Designing a minibinder against a bacterial HU family DNA-binding protein

The binder covers a helical surface of this HU family protein, along with neighbouring strands and loops. The patch mixes small hydrophobic side chains with polar and acidic ones.

Target sequence: MNKRELVEAVCEQLQTTKTAAEETVNVVLKAVQEGVKADGQVSVAGFGTWNLRQRAARTGRNPQTGEPMQIKASTSVGFKPAKAWKDSLN

Starting binder, a helical design of 90 residues: MYAARKLISAAKSLLKKAKKQGDPSALATLTQALFLINTAAIIVQGNEDNGGGVSPAEIEALKKELRELRKENRELNKYKQAVFEALKHQ

Structure prediction before any mutation:
């Protein structure tokens, strides 16, 4: 499912226009992105939690050669599904 | 709580827009607002469940604000529906 198909599903469920559904989807997605950046976390009950993840730059070791190598700092976002969601899959 | 506050702000703007709309698009606008209100509520609940550093007082204030927004949305929806139904019979 891509974003367009998600918007169409929302449009059908809310019985609204595609324009209104797309705006609604975009506002929610942007709020999640901004919330993770601002607070480090967004948690949605029954769904899951996004967490900001940061790793400092460090020196590691090449497992092939044994030589030192640089591992760059990185910033990413992790997602952990809620227990209720995970339980529903079994 | 940044994400929840962003959605509350967006929902308030949509309620103001719906008040000014004199055609049935007001109903679609109210549906958007309700969706954002409900999404903010499950974000507030998610933060309460995780104990994520937000004071109980702030959580309770947001819950109260969301209840008030739901009530406003519901009452405006009833009013707009009654107006548009009456116009059908003129």
């Amino acid at each position: 499912m891509n974003k367009r198909e998600l918007v169409e599903a929302v449009c059908e469920q809310l019985q609204t226009t595609k324009t209104a559904a797309e705006e609604t989807v975009n506002v929610v997605l942007k709020a999640v992105q901004e919330g993770v950046k601002a607070d480090g976390q967004v948690s949605v009950a029954g769904f899951g939690t996004w967490n900001l993840r940061q790793r400092a730059a460090r020196t590691g070791r090449n497992p092939q050669t044994g030589e030192p190598m640089q591992i760059k700092a990185s910033t990413s976002v992790g997602f952990k599904p809620a227990k209720a969601w995970k339980d529903s899959l079994n | 709580m940044y994400a929840a506050r962003k959605l509350i702000s967006a929902a308030k703007s949509l309620l103001k827009k719906a008040k000014k709309q004199g055609d049935p698009s007001a109903l679609a606008t109210l549906t958007q607002a309700l969706f954002l209100i409900n999404t903010a509520a499950i974000i507030v609940q998610g933060n309460e469940d995780n104990g994520g550093g937000v004071s109980p007082a702030e959580i309770e204030a947001l819950k109260k604000e969301l209840r008030e927004l739901r009530k406003e949305n519901r009452e405006l929806n009833k009013y707009k529906q009654a107006v548009f139904e009456a116009l059908k019979h003129q």

All structures and binding changes here come from a computer model's assessment of each interface, not from measurement. Every substitution is in the binder, and each mutant is compared with the parent, the best design so far. The parent changes only where stated.

What does changing alanine 3 to tyrosine, in the first helix, do? Prediction: the mutant ranks far lower. Ala3 nestles against target Ala31 and Val42, whereas the tyrosine mutant cannot be placed reliably. The ring probably needs more room than this spot offers.

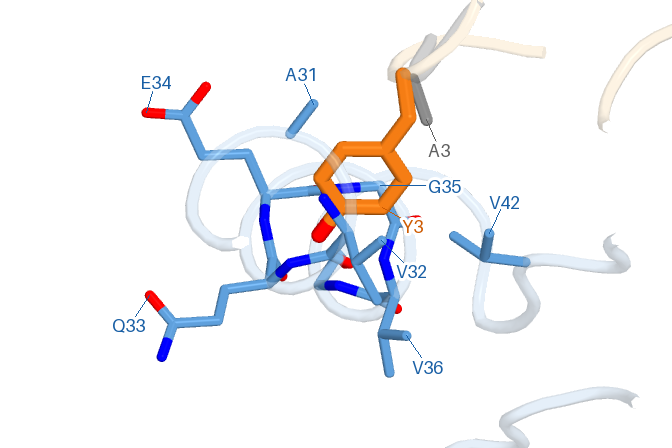
Alanine 3 to tyrosine, overlaid on the parent's pose near target Ala31 and Val42, with the old side chain gray, the new one orange and target residues blue. In every panel, a dashed line is a polar contact in that particular model; the text follows the consensus of the predictions, so the two can differ.

How does proline 56 to glutamate, in the third helix, fare? Prediction: the rank is about the same. Neither residue keeps steady contact with the target, which likely explains the indifference.

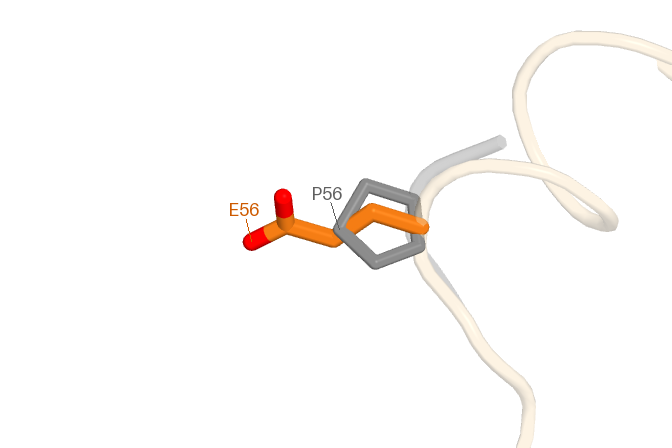
Proline 56 to glutamate, with no target residue near enough to draw.

What about lysine 6 to glycine, in the first helix? Prediction: it ranks lower. Lys6 forms a salt bridge with target Glu34, and without it the binder's placement is uncertain. Glycine offers no charge to pair with the acid and may also loosen the helix.

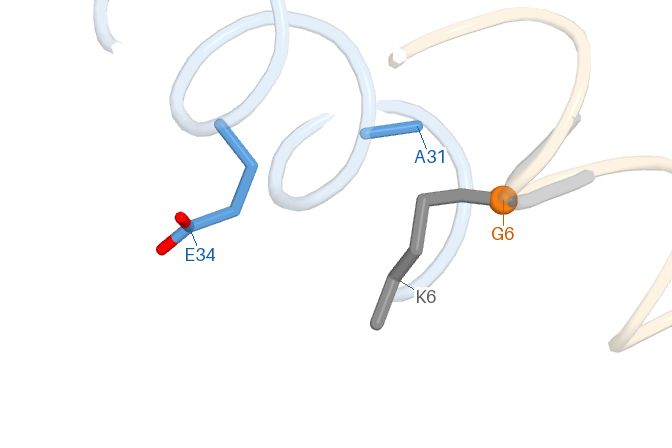
Lysine 6 to glycine, beside target Ala31 and Glu34.

Does tyrosine 2 to phenylalanine, in the same helix, matter? Prediction: modelled binding is essentially unchanged. Either ring rests on target Glu34, Gly35 and Ala38, while the backbone hydrogen-bonds to target Asp39. Binder Ile42 adds packing against target Ala45. The tyrosine hydroxyl seems dispensable.

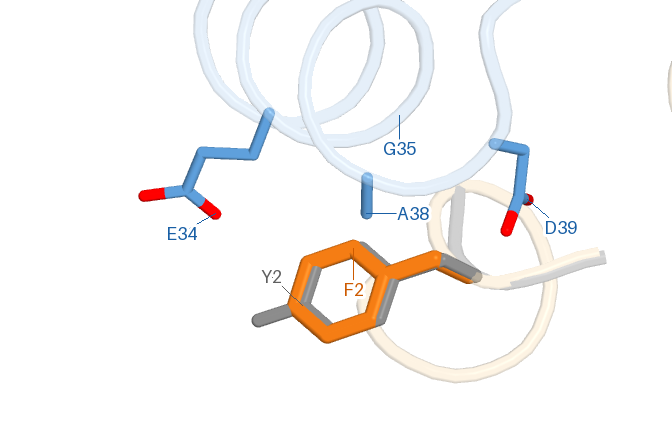
Tyrosine 2 to phenylalanine, with target Glu34, Gly35, Ala38 and Asp39.

What follows from methionine 1 to histidine, in the loop that starts the chain? Prediction: this is expected to diminish binding. The Met1 backbone hydrogen-bonds to target Asp39, and the mutant has no dependable bound arrangement. Histidine has the same backbone, so that contact does not explain the drop.

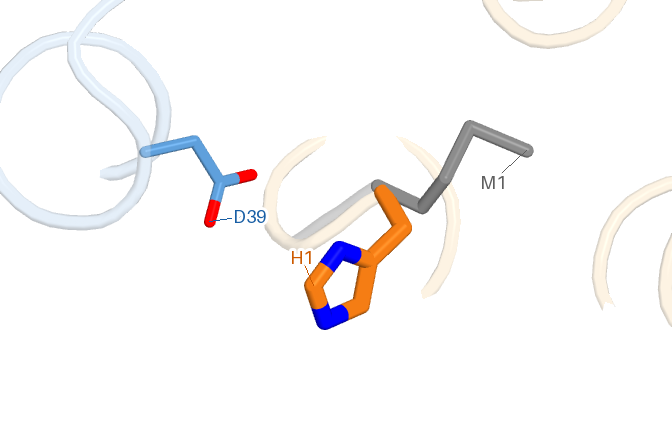
Methionine 1 to histidine, near target Asp39.

How does glutamine 45 to tyrosine, in the second helix, compare? Prediction: it ranks far below the parent. Binder Gln45 lies against target Ala45, but with tyrosine the model cannot settle on a complex. A rigid ring may fit this target loop poorly compared with a flexible side chain.

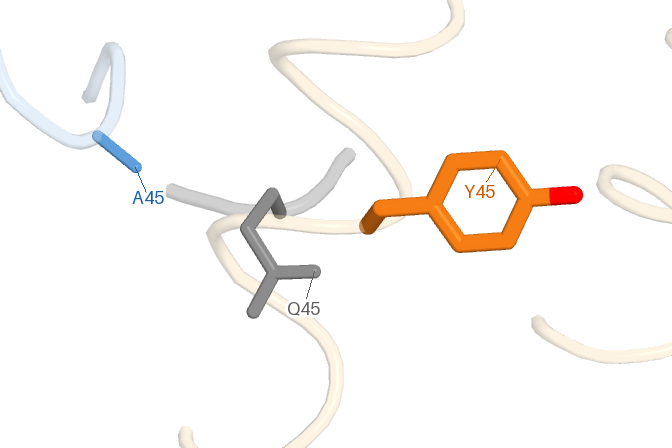
Glutamine 45 to tyrosine, beside target Ala45.

What is the effect of glutamine 32 to methionine, in the second helix? Prediction: the rank is lower. Gln32 touches target Ala20 and hydrogen-bonds to its backbone, as well as to target Glu23 and Thr24. Methionine is similar in length but lacks the amide, a plausible reason why the mutant's docking is uncertain.

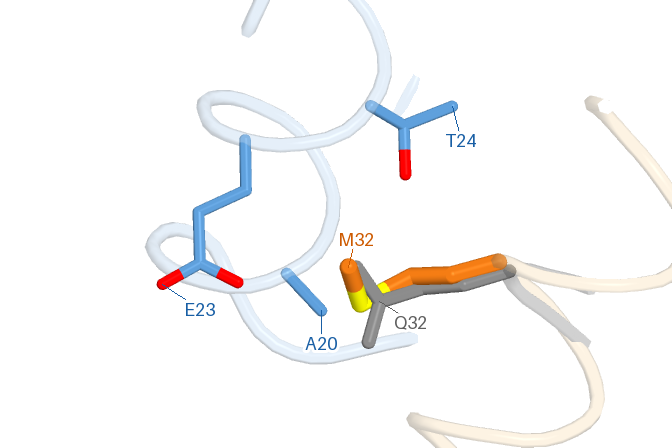
Glutamine 32 to methionine, with target Ala20, Glu23 and Thr24.

And glycine 46 to glutamate, further along that helix? Prediction: the substitution is predicted to diminish binding. The Gly46 backbone hydrogen-bonds to target Ser43, while the mutant lacks a trustworthy placement. An added side chain may obstruct the close approach to the target strand.

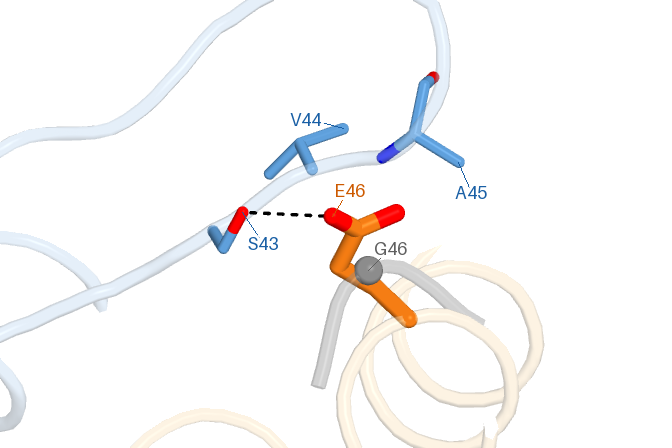
Glycine 46 to glutamate, near target Ser43, Val44 and Ala45.

What does threonine 31 to arginine, in the second helix, do? Prediction: it is predicted to boost binding, and this mutant becomes the parent. Arginine keeps threonine's packing against target Leu14 and adds hydrogen bonds to the backbone of target Leu14 and Gln15. Its long reach and donor-rich tip suit backbone carbonyls. That apparently outweighs the packing lost between binder Gln32 and target Ala20, and between binder Phe35 and target Val28.

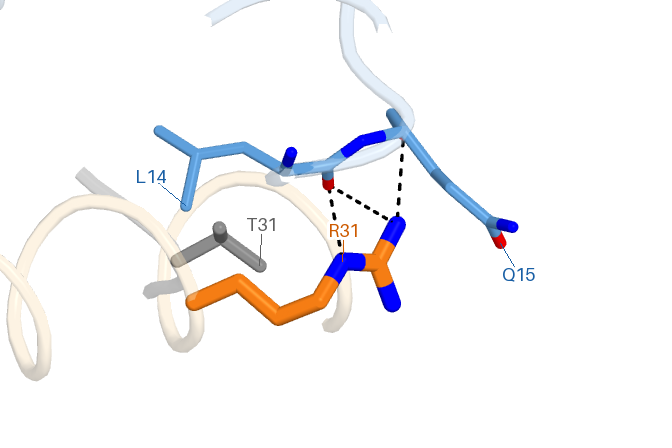
Threonine 31 to arginine, with target Leu14 and Gln15.

How does alanine 28 to leucine, a helical turn earlier, fare? Prediction: it ranks far lower. Ala28 only grazes target Gln15 and Thr16, and leucine leaves the complex poorly defined. The light contact may mark a gap too narrow for a larger side chain.

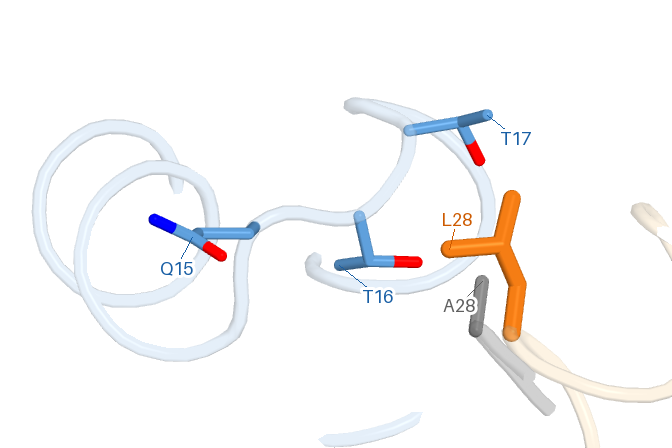
Alanine 28 to leucine, beside target Gln15, Thr16 and Thr17.

What does glutamine 32 to methionine do now that the parent carries Arg31? Prediction: the mutant ranks far lower. Here Gln32 hydrogen-bonds to target Thr24 and the backbone of target Ala20. Methionine again gives no reliable placement, suggesting that Arg31 cannot stand in for these polar contacts.

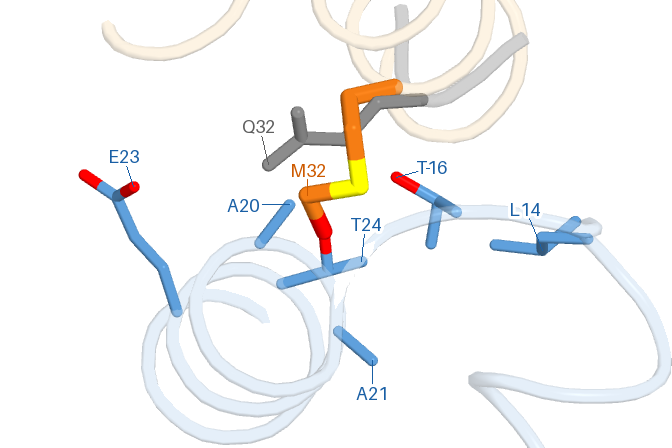
Glutamine 32 to methionine, among target Leu14, Ala20, Glu23 and Thr24.

What about asparagine 50 to histidine, late in the second helix? Prediction: the rank hardly moves. Asn50 hydrogen-bonds to target Ser43 and Thr49, and histidine retains the bond to Ser43. Another polar side chain appears adequate here.

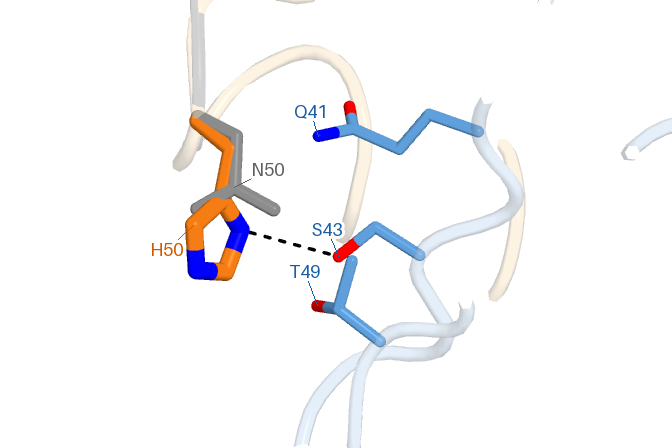
Asparagine 50 to histidine, with target Gln41, Ser43 and Thr49.

Does leucine 36 to tyrosine, in the second helix, alter the ranking? Prediction: it stays about level. Leu36 contacts target Val27, and tyrosine extends to target Thr24 and Val28 as well. Binder Phe35 regains target Val28, but binder Leu7 loses target Val27 and binder Gln32 loses its hydrogen bond to target Ala20. The gains and losses may cancel.

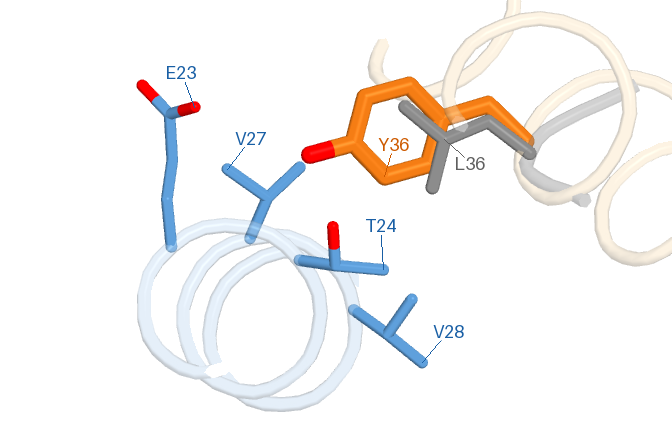
Leucine 36 to tyrosine, near target Thr24, Val27 and Val28.

What comes of isoleucine 42 to alanine, in the second helix? Prediction: the mutant ranks higher and becomes the parent, keeping Arg31. Isoleucine's packing against target Val44 disappears, while the backbone-to-backbone hydrogen bond with target Ala45 remains. No new contact explains the gain, though a smaller side chain may let the backbones meet more comfortably.

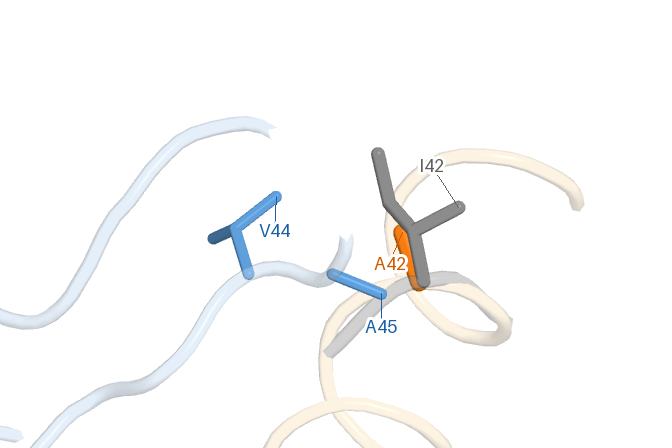
Isoleucine 42 to alanine, beside target Val44 and Ala45.

How does alanine 28 to glycine compare? Prediction: it is expected to boost binding, and Gly28 joins Arg31 and Ala42 in the parent. Ala28 was by now resting against target Thr16, whereas glycine just brushes target Gln15 and Thr16. Together with the leucine result, this suggests that the target loop favors minimal bulk opposite it.

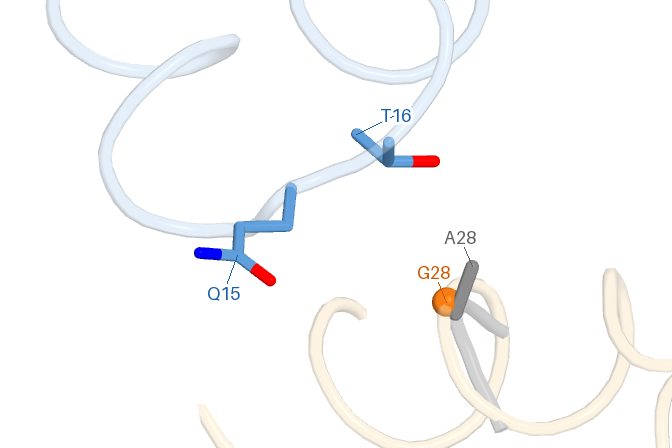
Alanine 28 to glycine, with target Gln15 and Thr16.

What is the effect of glycine 46 to isoleucine? Prediction: it ranks far lower. Glycine now only skims target Ser43 and Ala45. Isoleucine presses against both, and binder Ile43 gains contact with target Val44. However, binder Gln45 leaves target Ala45, and binder Asn50 loses its hydrogen bonds to target Ser43 and Thr49. The added bulk seems to displace more useful contacts.

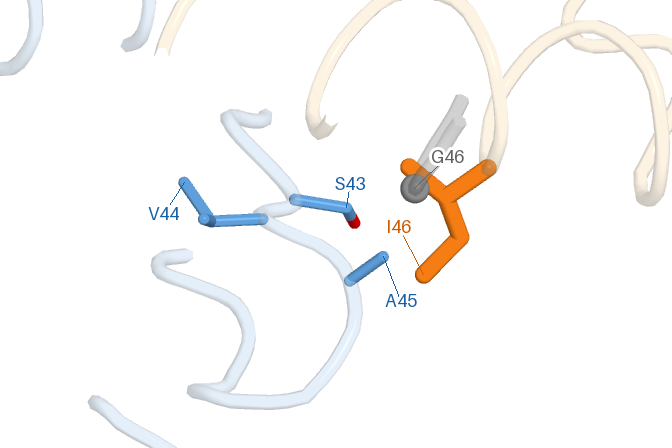
Glycine 46 to isoleucine, near target Ser43, Val44 and Ala45.

How does tyrosine 2 to phenylalanine fare in this parent? Prediction: it ranks about the same. Tyr2 now has a hydrogen bond to target Glu34, which phenylalanine loses while preserving the ring packing and the backbone bond to target Asp39. The hydroxyl's bond appears to contribute little.

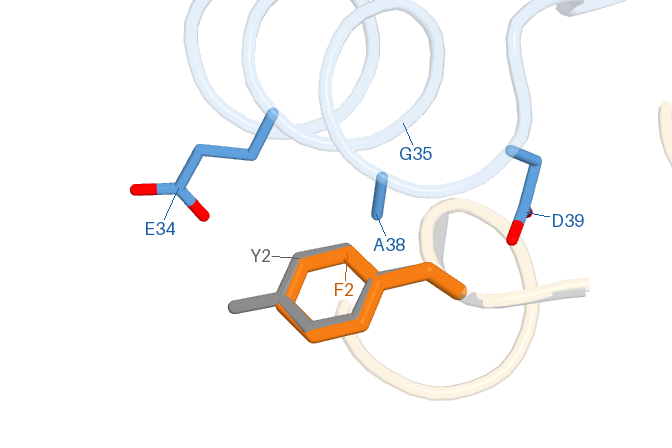
Tyrosine 2 to phenylalanine, beside target Glu34, Gly35, Ala38 and Asp39.

What does glutamine 32 to aspartate do? Prediction: it is predicted to diminish binding. Glutamine's hydrogen bonds to target Ala20 and Thr24 give way to faint contact with those residues and with target Leu14 and Thr16. Aspartate is shorter and cannot donate a hydrogen bond when charged, so polarity alone is probably insufficient.

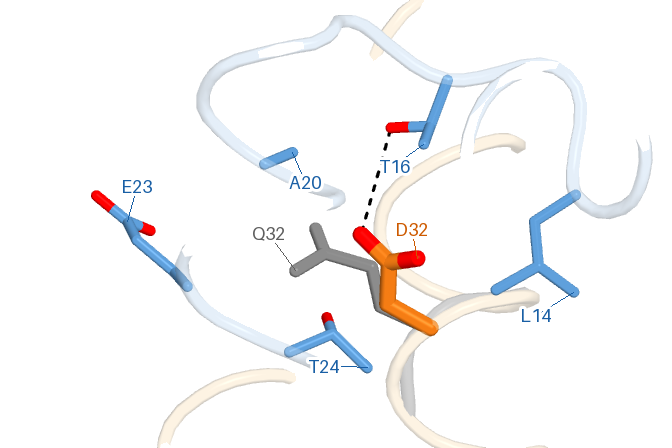
Glutamine 32 to aspartate, among target Leu14, Thr16, Ala20 and Thr24.

What about tyrosine 2 to glycine? Prediction: computed binding holds roughly steady. The contacts with target Glu34, Gly35 and Ala38 vanish, but the backbone bond to target Asp39 persists. Even a well-packed ring can apparently be dispensable.

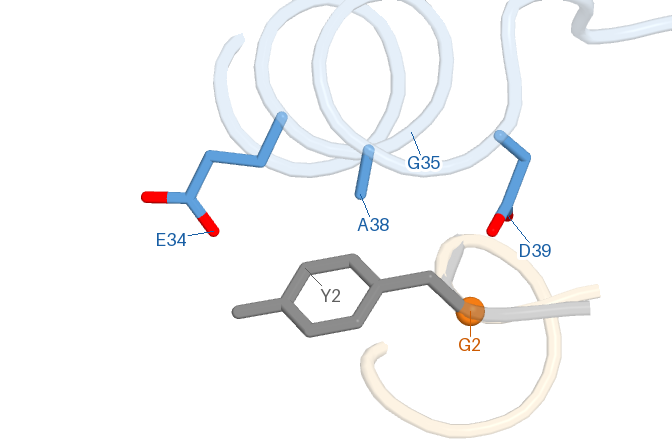
Tyrosine 2 to glycine, with target Glu34, Gly35, Ala38 and Asp39.

The best design combines threonine 31 to arginine, isoleucine 42 to alanine and alanine 28 to glycine. It ranks far higher than the start, and its interface is predicted with confidence.

Final sequence: MYAARKLISAAKSLLKKAKKQGDPSALGTLRQALFLINTAAAIVQGNEDNGGGVSPAEIEALKKELRELRKENRELNKYKQAVFEALKHQ

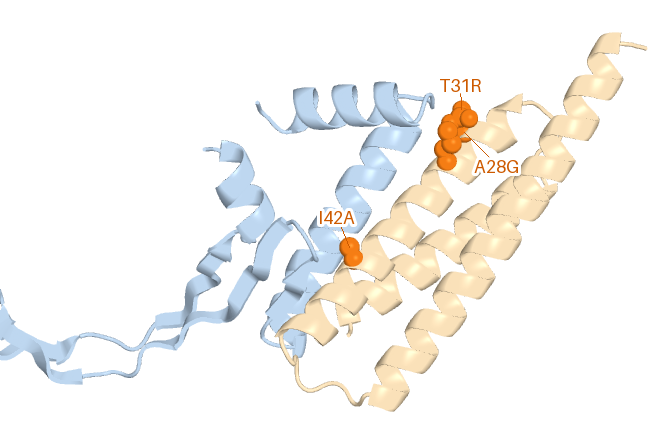
The final complex, with the target pale blue, the binder pale orange and side chains that differ from the start as orange spheres.

On this target, the predictions favor a hydrophobic centre flanked by well-placed polar groups. Binder Ala3, Leu7, Phe35 and Leu36 supply the nonpolar packing, although Leu7 and Phe35 are never varied. Long hydrogen-bond donors, Arg31 and Gln32, reach the target's backbone, and positively charged Lys6 pairs with target Glu34. A polar side chain at binder position 50 meets target Ser43, while the binder backbone engages target Asp39 and Ala45.

The predictions also favor small residues where the chains come close: alanine at binder positions 3 and 42, and glycine at 28 and 46. They argue against bulk at those sites, tyrosine at 45, histidine at 1, glycine at 6, and methionine or aspartate at 32. Binder positions 2, 36, 50 and 56 tolerate the substitutions tried, and extra contact alone does not assure stronger predicted binding.